Biochemist: The site on this ribonuclease P protein component is crowded with arginines around a few nonpolar side chains. How does a binder satisfy so much positive charge and still cover the greasy parts?

The target is: MGAAPVQRFPRSMRLKRRRLIRSLFDRSNPEVESVVTANIRILYRFVPRSATGTDAPVQVGFAPGRCRNAVQRNRLRRCMREAWRTHQYLINPKNFPSAESLILMILVRSPKHVEKLSKDIVQAMRSLSNRLNRYQEGVTSGP

The starting 81-residue minibinder is: MTLDELEDLIENKGLSLDEVEKAIREYARDNGLEWEPMKVAEEDGKIIWAFYFDSDEEPLFIYLSSNKKSRRFYNFEYIVI

Backbone model:
């Protein structure tokens, strides 16, 4: 067990259920939304918390996307996990709908610029945070 | 058959849908994978097929598109999860 950042990325936060993962890639599902940067797409939606099998308010997965090389895929996953772990404070569960969890997939669109990927992930996470805050504001300002 | 070999069989070959489907089934069989088609889009000019391959290790989607007029498949896209 290394002196790992893992302490801030518990197993309950890992998106593992195949049905949930597949739902994020269903292009016909209007509940799935995305934020996009040059090299990263985040696919996300809310699900009932019971569907996750945990009490975690957020579950995240990391998809290396179109990348043939297994060593490179593992490098991309490590990069995405570290960026998520260190910037997850940007996603505030207090704004979530009652009894729901956010599930998301961080997907690499282009693996060419791994050295810039971390910045792109953080930019995507900030965009997501802004989108989620606006969703909450829209709901409360509707009446 | 590996994912690279599947891509080599399909990409830029102008295969028919039947030929593509045969290659997909062989790939799934060789790797012991369950698979399922996902929503297909058909638009002016394009036919799009999506296939989800269920795997404990690295599940993936394969997206294939063709020119609607020729109905031949030239593009091969995939997303490893």
């Amino acid at each position: 067990m290394g002196a790992a950042p893992v302490q801030r990325f518990p197993r309950s936060m890992r998106l593992k259920r195949r049905r949930l993962i597949r739902s994020l890639f269903d292009r016909s599902n209007p509940e799935v939304e995305s934020v996009v940067t040059a090299n990263i797409r985040i696919l996300y939606r809310f699900v009932p918390r019971s569907a996750t099998g945990t009490d975690a308010p957020v579950q995240v997965g990391f998809a290396p996307g179109r990348c043939r090389n297994a060593v490179q895929r593992n490098r991309l996953r490590r990069c995405m996990r570290e960026a998520w772990r260190t910037h997850q404070y940007l996603i505030n569960p207090k704004n979530f709908p009652s009894a729901e969890s956010l599930i998301l997939m961080i997907l690499v669109r282009s693996p060419k610029h791994v050295e810039k990927l971390s910045k792109d992930i953080v930019q995507a996470m900030r965009s997501l945070s802004n989108r989620l805050n606006r969703y909450q504001e829209g709901v409360t300002s509707g009446p | 058959m590996t994912l690279d070999e599947l891509e080599d069989l399909i990409e830029n070959k102008g295969l028919s849908l039947d030929e593509v489907e045969k290659a997909i089934r062989e790939y799934a069989r060789d790797n012991g994978l369950e698979w399922e088609p996902m929503k297909v889009a058909e638009e002016d000019g394009k036919i799009i097929w999506a296939f989800y391959f269920d795997s404990d290790e690295e599940p993936l989607f394969i997206y294939l598109s063709s020119n609607k007029k020729s109905r031949r498949f030239y593009n091969f896209e995939y997303i490893v999860i």

Structural biologist: Every structure and binding outcome here comes from a predictive model, not a measurement. Each trial is compared with the parent, the best design so far.

Biochemist: The first trial pairs E36K with F76L.

Structural biologist: It ranks worse, with no reliable pose. In the parent, strand residue Glu36 forms a salt bridge with target Arg22, which lysine would plausibly repel. Phe76 hydrogen-bonds to target Arg66 through its backbone, so leucine's effect is less clear.

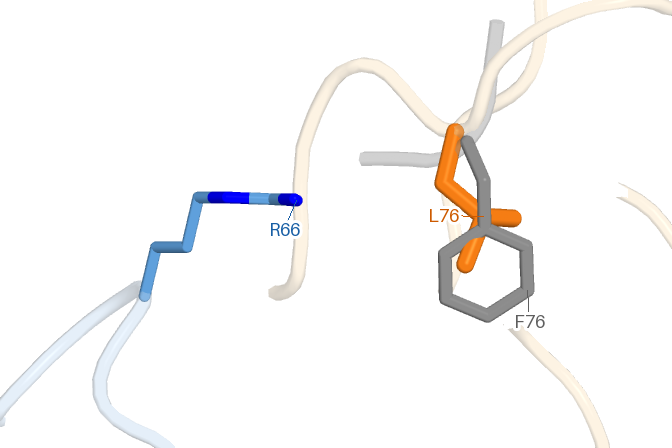
F76L overlaid on the parent's pose by Arg66, with the old side chain gray, the new orange and target residues blue. These views use one predicted model apiece and draw its polar contacts as dashes; the discussion ignores those that don't recur across predictions.

Biochemist: What about D56W with F76W?

Structural biologist: The predicted effect is negative, and the placement is uncertain. Tryptophan cannot reproduce the salt bridge from loop residue Asp56 to target Arg18, though bulk at position 76 could also matter.

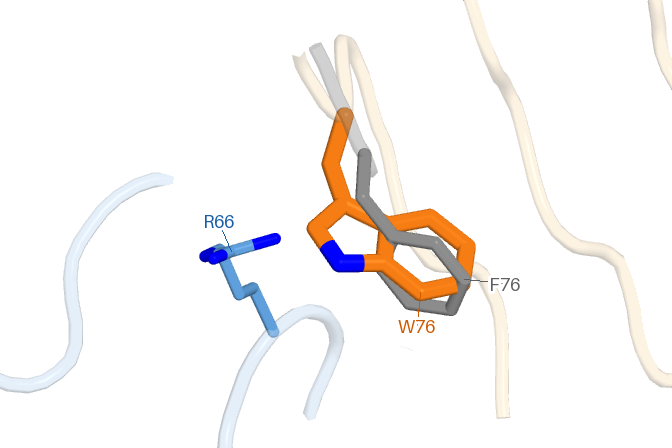
F76W overlaid on the parent's pose near target Arg66.

Biochemist: And E21L with Y52F?

Structural biologist: The calculation favors it, making it the parent. Binder position 21, in the second helix, has no steady target contact either way. On the third strand, Tyr52 lies against target Arg22, whereas Phe52 also reaches Arg18, as binder Pro59 now does. The less polar ring may suit the arginines' hydrocarbon stems, but neither substitution is isolated.

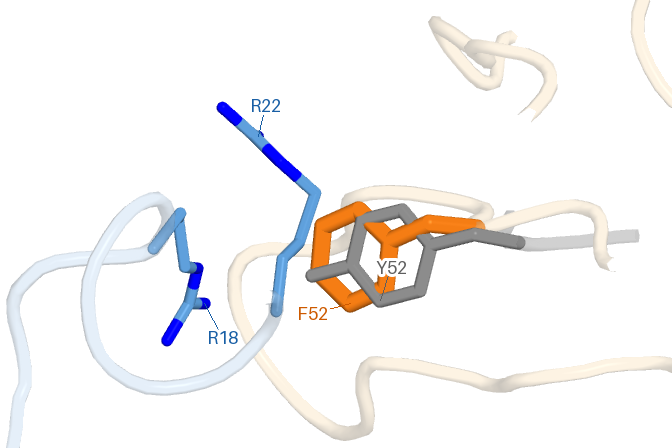
Y52F with target Arg18 and Arg22.

Biochemist: Next, M38Y and V80A?

Structural biologist: They rank far worse, without a dependable pose. Loop residue Met38 rests on target Arg22 and Asp26. Val80, on the last strand, pairs its backbone with target Gly65 and touches Pro64 and Arg73, packing that alanine may be too small to supply.

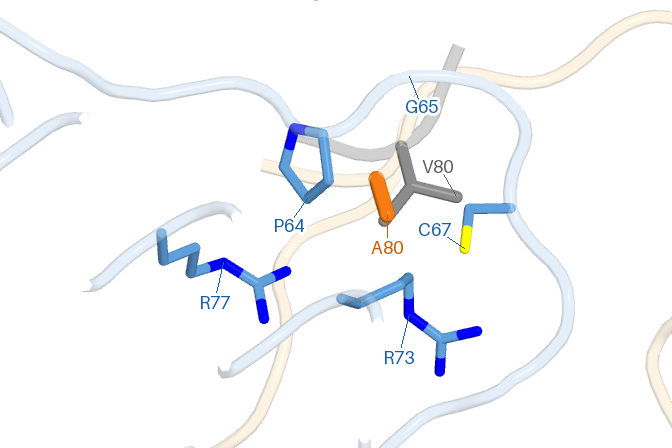
V80A among target Pro64, Gly65, Arg73 and Arg77.

Biochemist: M38Y with P59R?

Structural biologist: That is computed to be unfavorable. Tyr38 only grazes target Arg22. On the fourth strand, Arg59 trades proline's contact with target Arg18 for a hydrogen bond to the Lys16 backbone, while binder Glu58 stops packing against target Arg73 and Arg77.

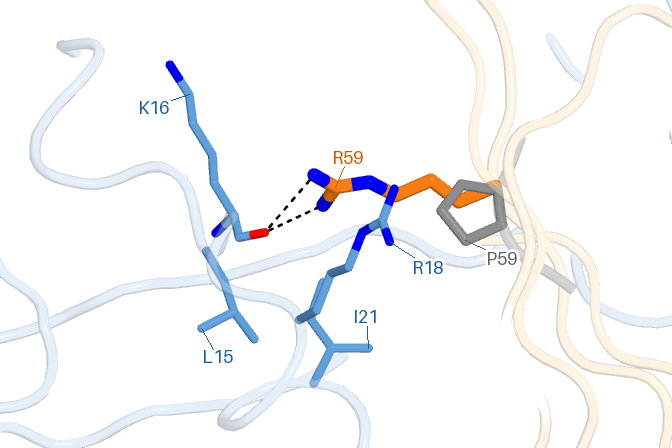
P59R near target Lys16, Arg18 and Ile21.

Biochemist: M38Y with D54E?

Structural biologist: The calculation disfavors it. Glu54, a longer acid on the third strand, keeps the salt bridge to target Arg18 and adds one to Arg22. But Tyr38 misses target Asp26, and binder Pro59 and Val80 lose packing, so extra charge pairing seems not to compensate.

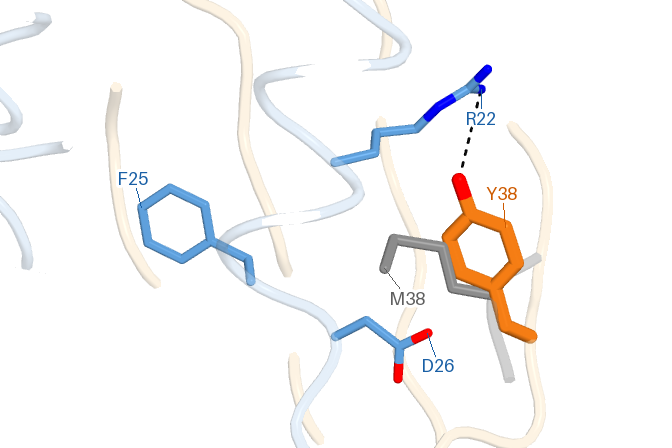
M38Y beside target Arg22, Phe25 and Asp26.

Biochemist: How about F52A and Y63K?

Structural biologist: The predicted effect is strongly negative, and no trustworthy pose emerges. Alanine removes the ring covering target Arg18 and Arg22. Lysine replaces a fourth-strand tyrosine that brushes target Phe25, adding positive charge to face a basic surface.

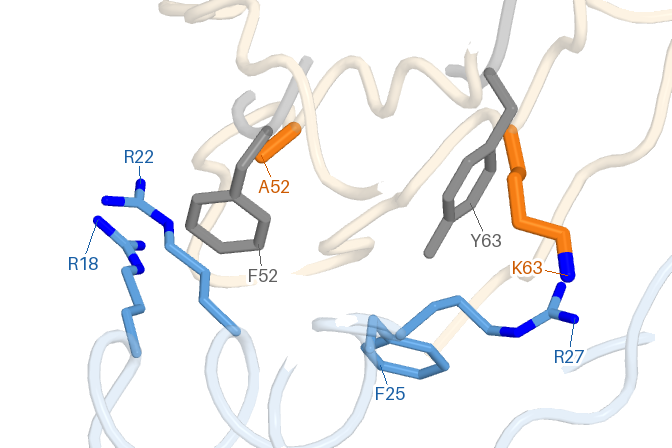
F52A and Y63K with target Arg18, Arg22, Phe25 and Arg27.

Biochemist: E36D with E58Q?

Structural biologist: These rank far worse, leaving the pose uncertain. Glu36 packs and pairs with target Arg22, and loop residue Glu58 does likewise with Arg73 and Arg77. Aspartate shortens the reach and glutamine removes the charge; either could be responsible.

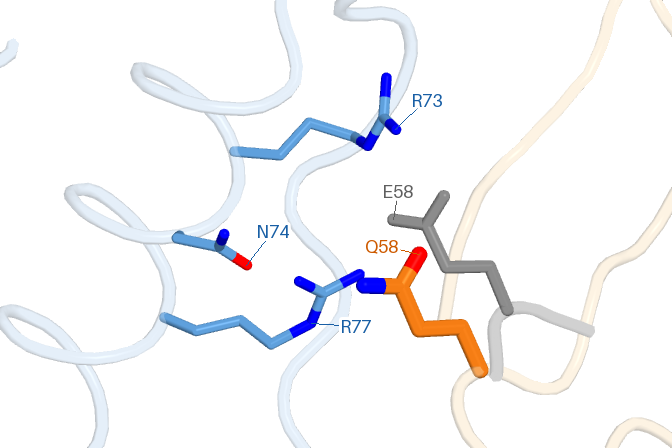
E58Q near target Arg73, Asn74 and Arg77.

Biochemist: E58D with Y78E?

Structural biologist: The calculation strongly disfavors them and finds no convincing pose. Asp58 may fall short of target Arg73 and Arg77, while Glu78 gives up a last-strand ring lying against target Arg66.

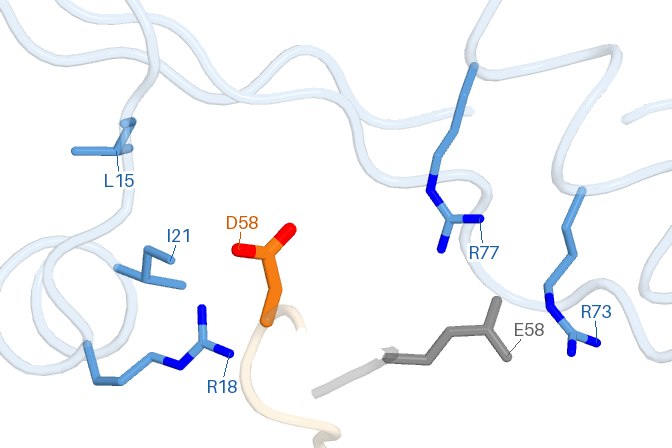
E58D overlaid on the parent's pose near target Arg18, Arg73 and Arg77.

Biochemist: F52Y and F61W?

Structural biologist: They are computed to be very unfavorable, with no secure placement. Tyr52 restores the starting hydroxyl. Fourth-strand Phe61 already sits against target Arg22 and Phe25, where tryptophan may be too large.

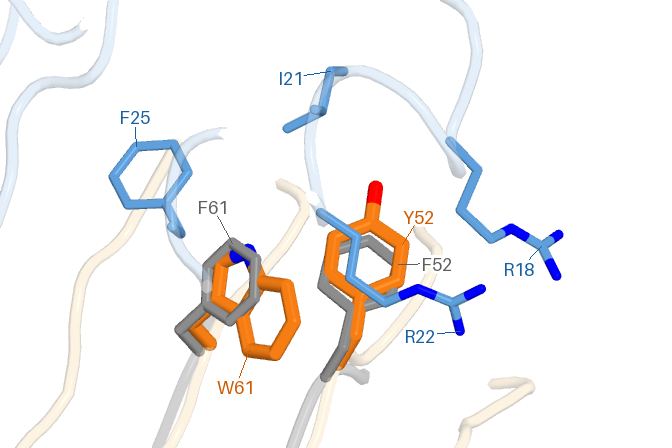
F61W and F52Y with target Arg18, Ile21, Arg22 and Phe25.

Biochemist: V40P with P59R?

Structural biologist: This ranks far better and becomes the parent. Loop residue Pro40 skims target Ser28, where valine has no steady contact, and binder Ala41 now packs there. Arg59 shifts from target Arg18 to Ile21, joined by binder Phe61, and binder Glu36 gains a salt bridge to Arg18, though some other contacts there disappear. Proline may reshape the loop helpfully, but P59R also occurs in a losing pair, and the credit cannot be divided.

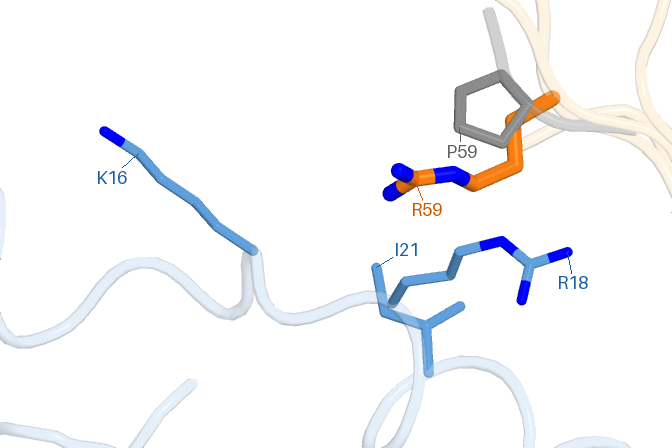
P59R with target Lys16, Arg18 and Ile21.

Biochemist: What do M38Y and V80A do on this parent?

Structural biologist: The predicted effect is strongly negative. Tyr38 keeps methionine's packing and adds a hydrogen bond to the target's Arg22 backbone. Ala80 still pairs with target Gly65 but leaves Arg73, and binder Lys39 and Ala41 leave target Ser28. Backbone pairing alone seems insufficient.

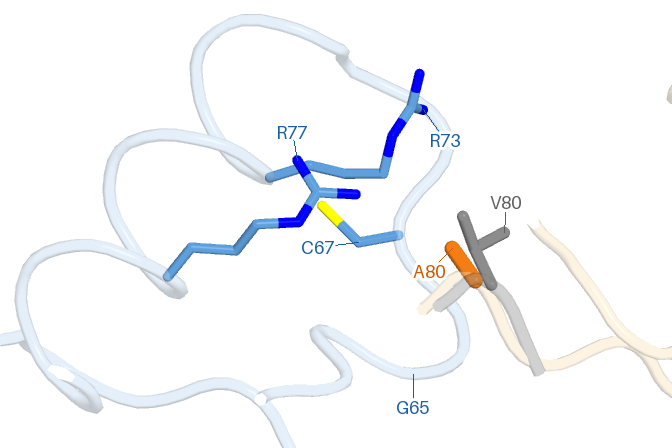
V80A near target Gly65, Arg73 and Arg77.

Biochemist: M38Y with D44K?

Structural biologist: That ranks far worse. Tyr38 makes the same hydrogen bond and also reaches target Phe25, while binder Lys39 leaves target Ser28. Loop position 44 has no steady target contact before or after. The contacts explain little, though reversing a charge could hurt at a distance.

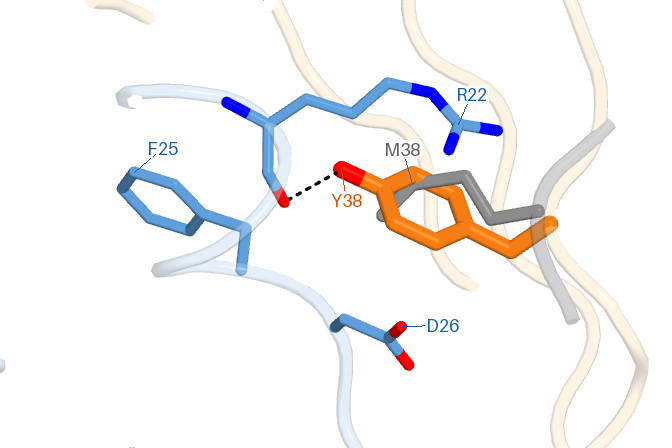
M38Y against target Arg22, Phe25 and Asp26.

Biochemist: Y63W and Y78D?

Structural biologist: They are heavily disfavored by the calculation. Trp63 keeps tyrosine's hydrogen bond to the target's Phe25 backbone and its packing on Arg27. Asp78 forms a salt bridge with target Arg66 but loses the ring's packing on Arg66 and Arg68 and its hydrogen bond to Arg68. Charge may be a poor replacement for that coverage.

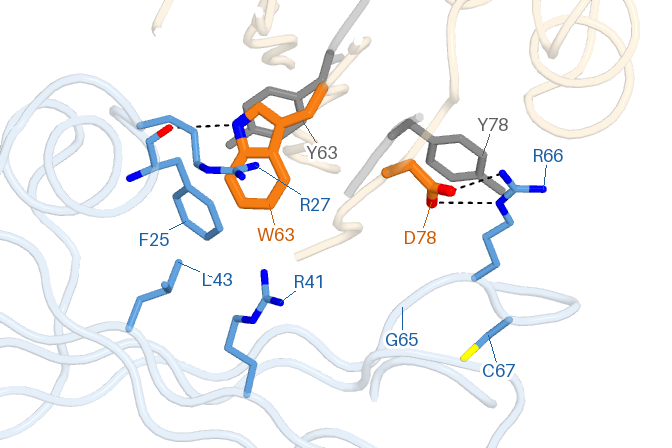
Y63W and Y78D with target Phe25, Arg27 and Arg66.

Biochemist: F76W with I81E?

Structural biologist: This is computed to be very unfavorable, with an unresolved pose. Phe76 has only a glancing contact with target Arg66. Terminal Ile81 packs against target Phe25 and hydrogen-bonds through its backbone to Arg77; glutamate would put charge on that nonpolar ring.

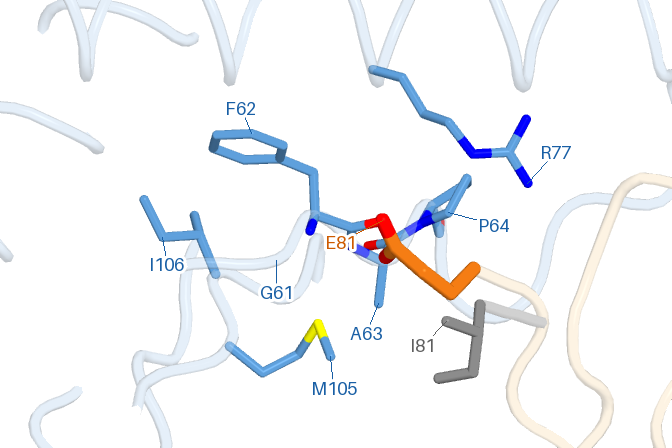
I81E overlaid on the parent's pose near target Pro64, Arg77 and Met105.

Biochemist: L3A with I81K?

Structural biologist: They rank far worse, again without a credible pose. Leu3, in the first helix, hardly reaches target Arg68. Both charges at position 81 now appear in losing pairs, suggesting a nonpolar preference.

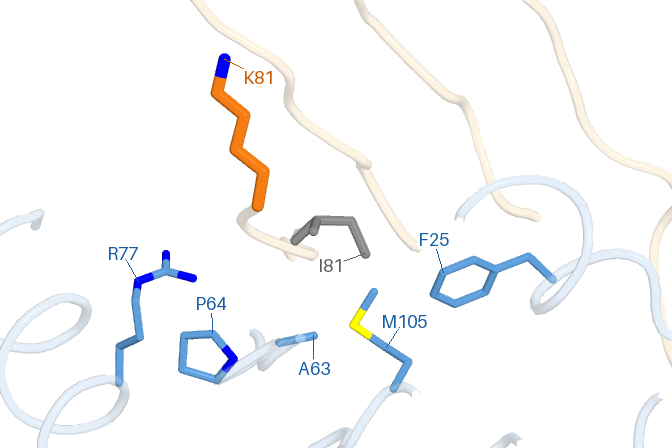
I81K near target Phe25, Arg77 and Met105.

Biochemist: E7L and Y78M?

Structural biologist: The predicted effect is strongly negative. Leu7 abandons the first-helix glutamate's salt bridges to target Arg66 and Arg68. Met78 still touches Arg66 but loses Arg68, so both substitutions strip partners from that target loop.

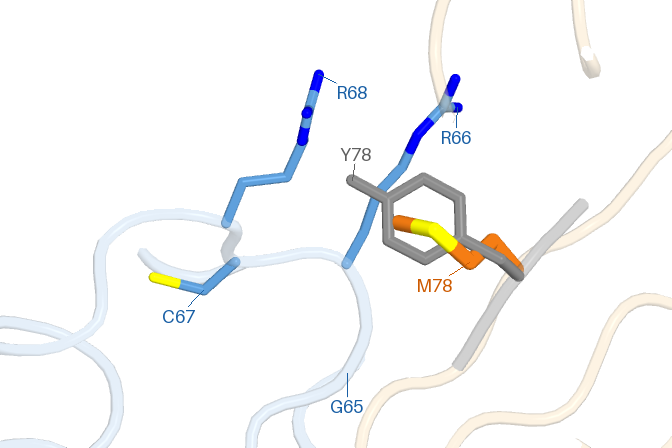
Y78M beside target Arg66, Cys67 and Arg68.

Biochemist: M38Y with F61V?

Structural biologist: The pair is favored by the calculation and is kept. Tyr38 adds target Phe25 to methionine's contacts and hydrogen-bonds to the Arg22 backbone. Val61 keeps Phe25 but releases Ile21 and Arg22, and binder Ile81 picks up Ile21. Tyr38 makes the same contacts in the losing D44K pair, so they cannot be the whole explanation; the smaller valine may make room for the ring.

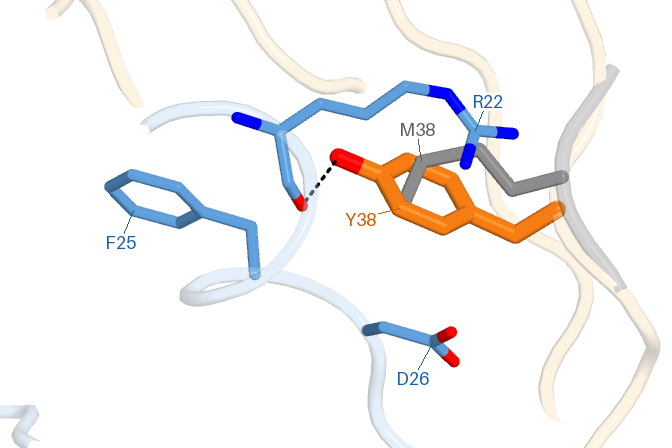
M38Y with target Arg22, Phe25 and Asp26.

Biochemist: Which design is best overall?

Structural biologist: That one, carrying E21L, M38Y, V40P, Y52F, P59R and F61V. It ranks far better than the start, with a confidently predicted interface.

Its sequence is: MTLDELEDLIENKGLSLDEVLKAIREYARDNGLEWEPYKPAEEDGKIIWAFFFDSDEERLVIYLSSNKKSRRFYNFEYIVI

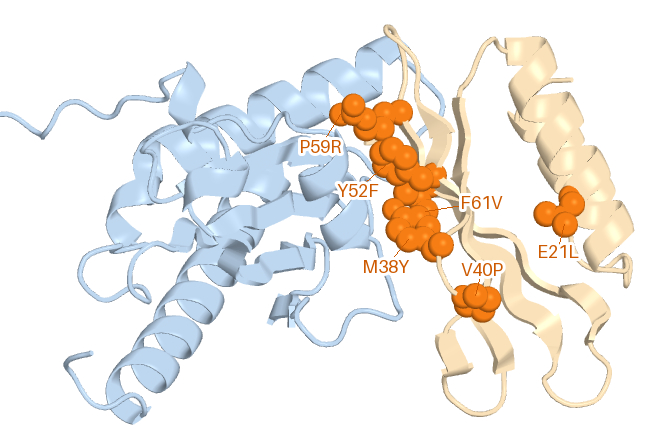
The final complex, target pale blue and binder pale orange, with changed side chains as orange spheres.

Biochemist: So what does this target want?

Structural biologist: The predictions favor acids and rings sharing its arginines. Binder Asp4 and Glu7 pair with the Arg66–Arg68 loop, Glu36 and Asp54 with the helix bearing Arg18 and Arg22, and Glu43 and Glu77 with Arg27. Binder Phe52 covers Arg18 and Arg22, Tyr63 covers Arg27, and Tyr78 covers Arg66 and Arg68.

Target Phe25 takes nonpolar packing from binder Tyr38, Val61, Ile79 and Ile81, while binder Val80 combines side-chain packing with backbone pairing to target Gly65.

Since the substitutions come in pairs, the cautions are inferences. The predictions argue against charge at binder position 81, alanine at 52 or 80, tryptophan at 61, losing the ring at 78, and removing or shortening the glutamates facing arginines. Tyr38 is favored only alongside Val61.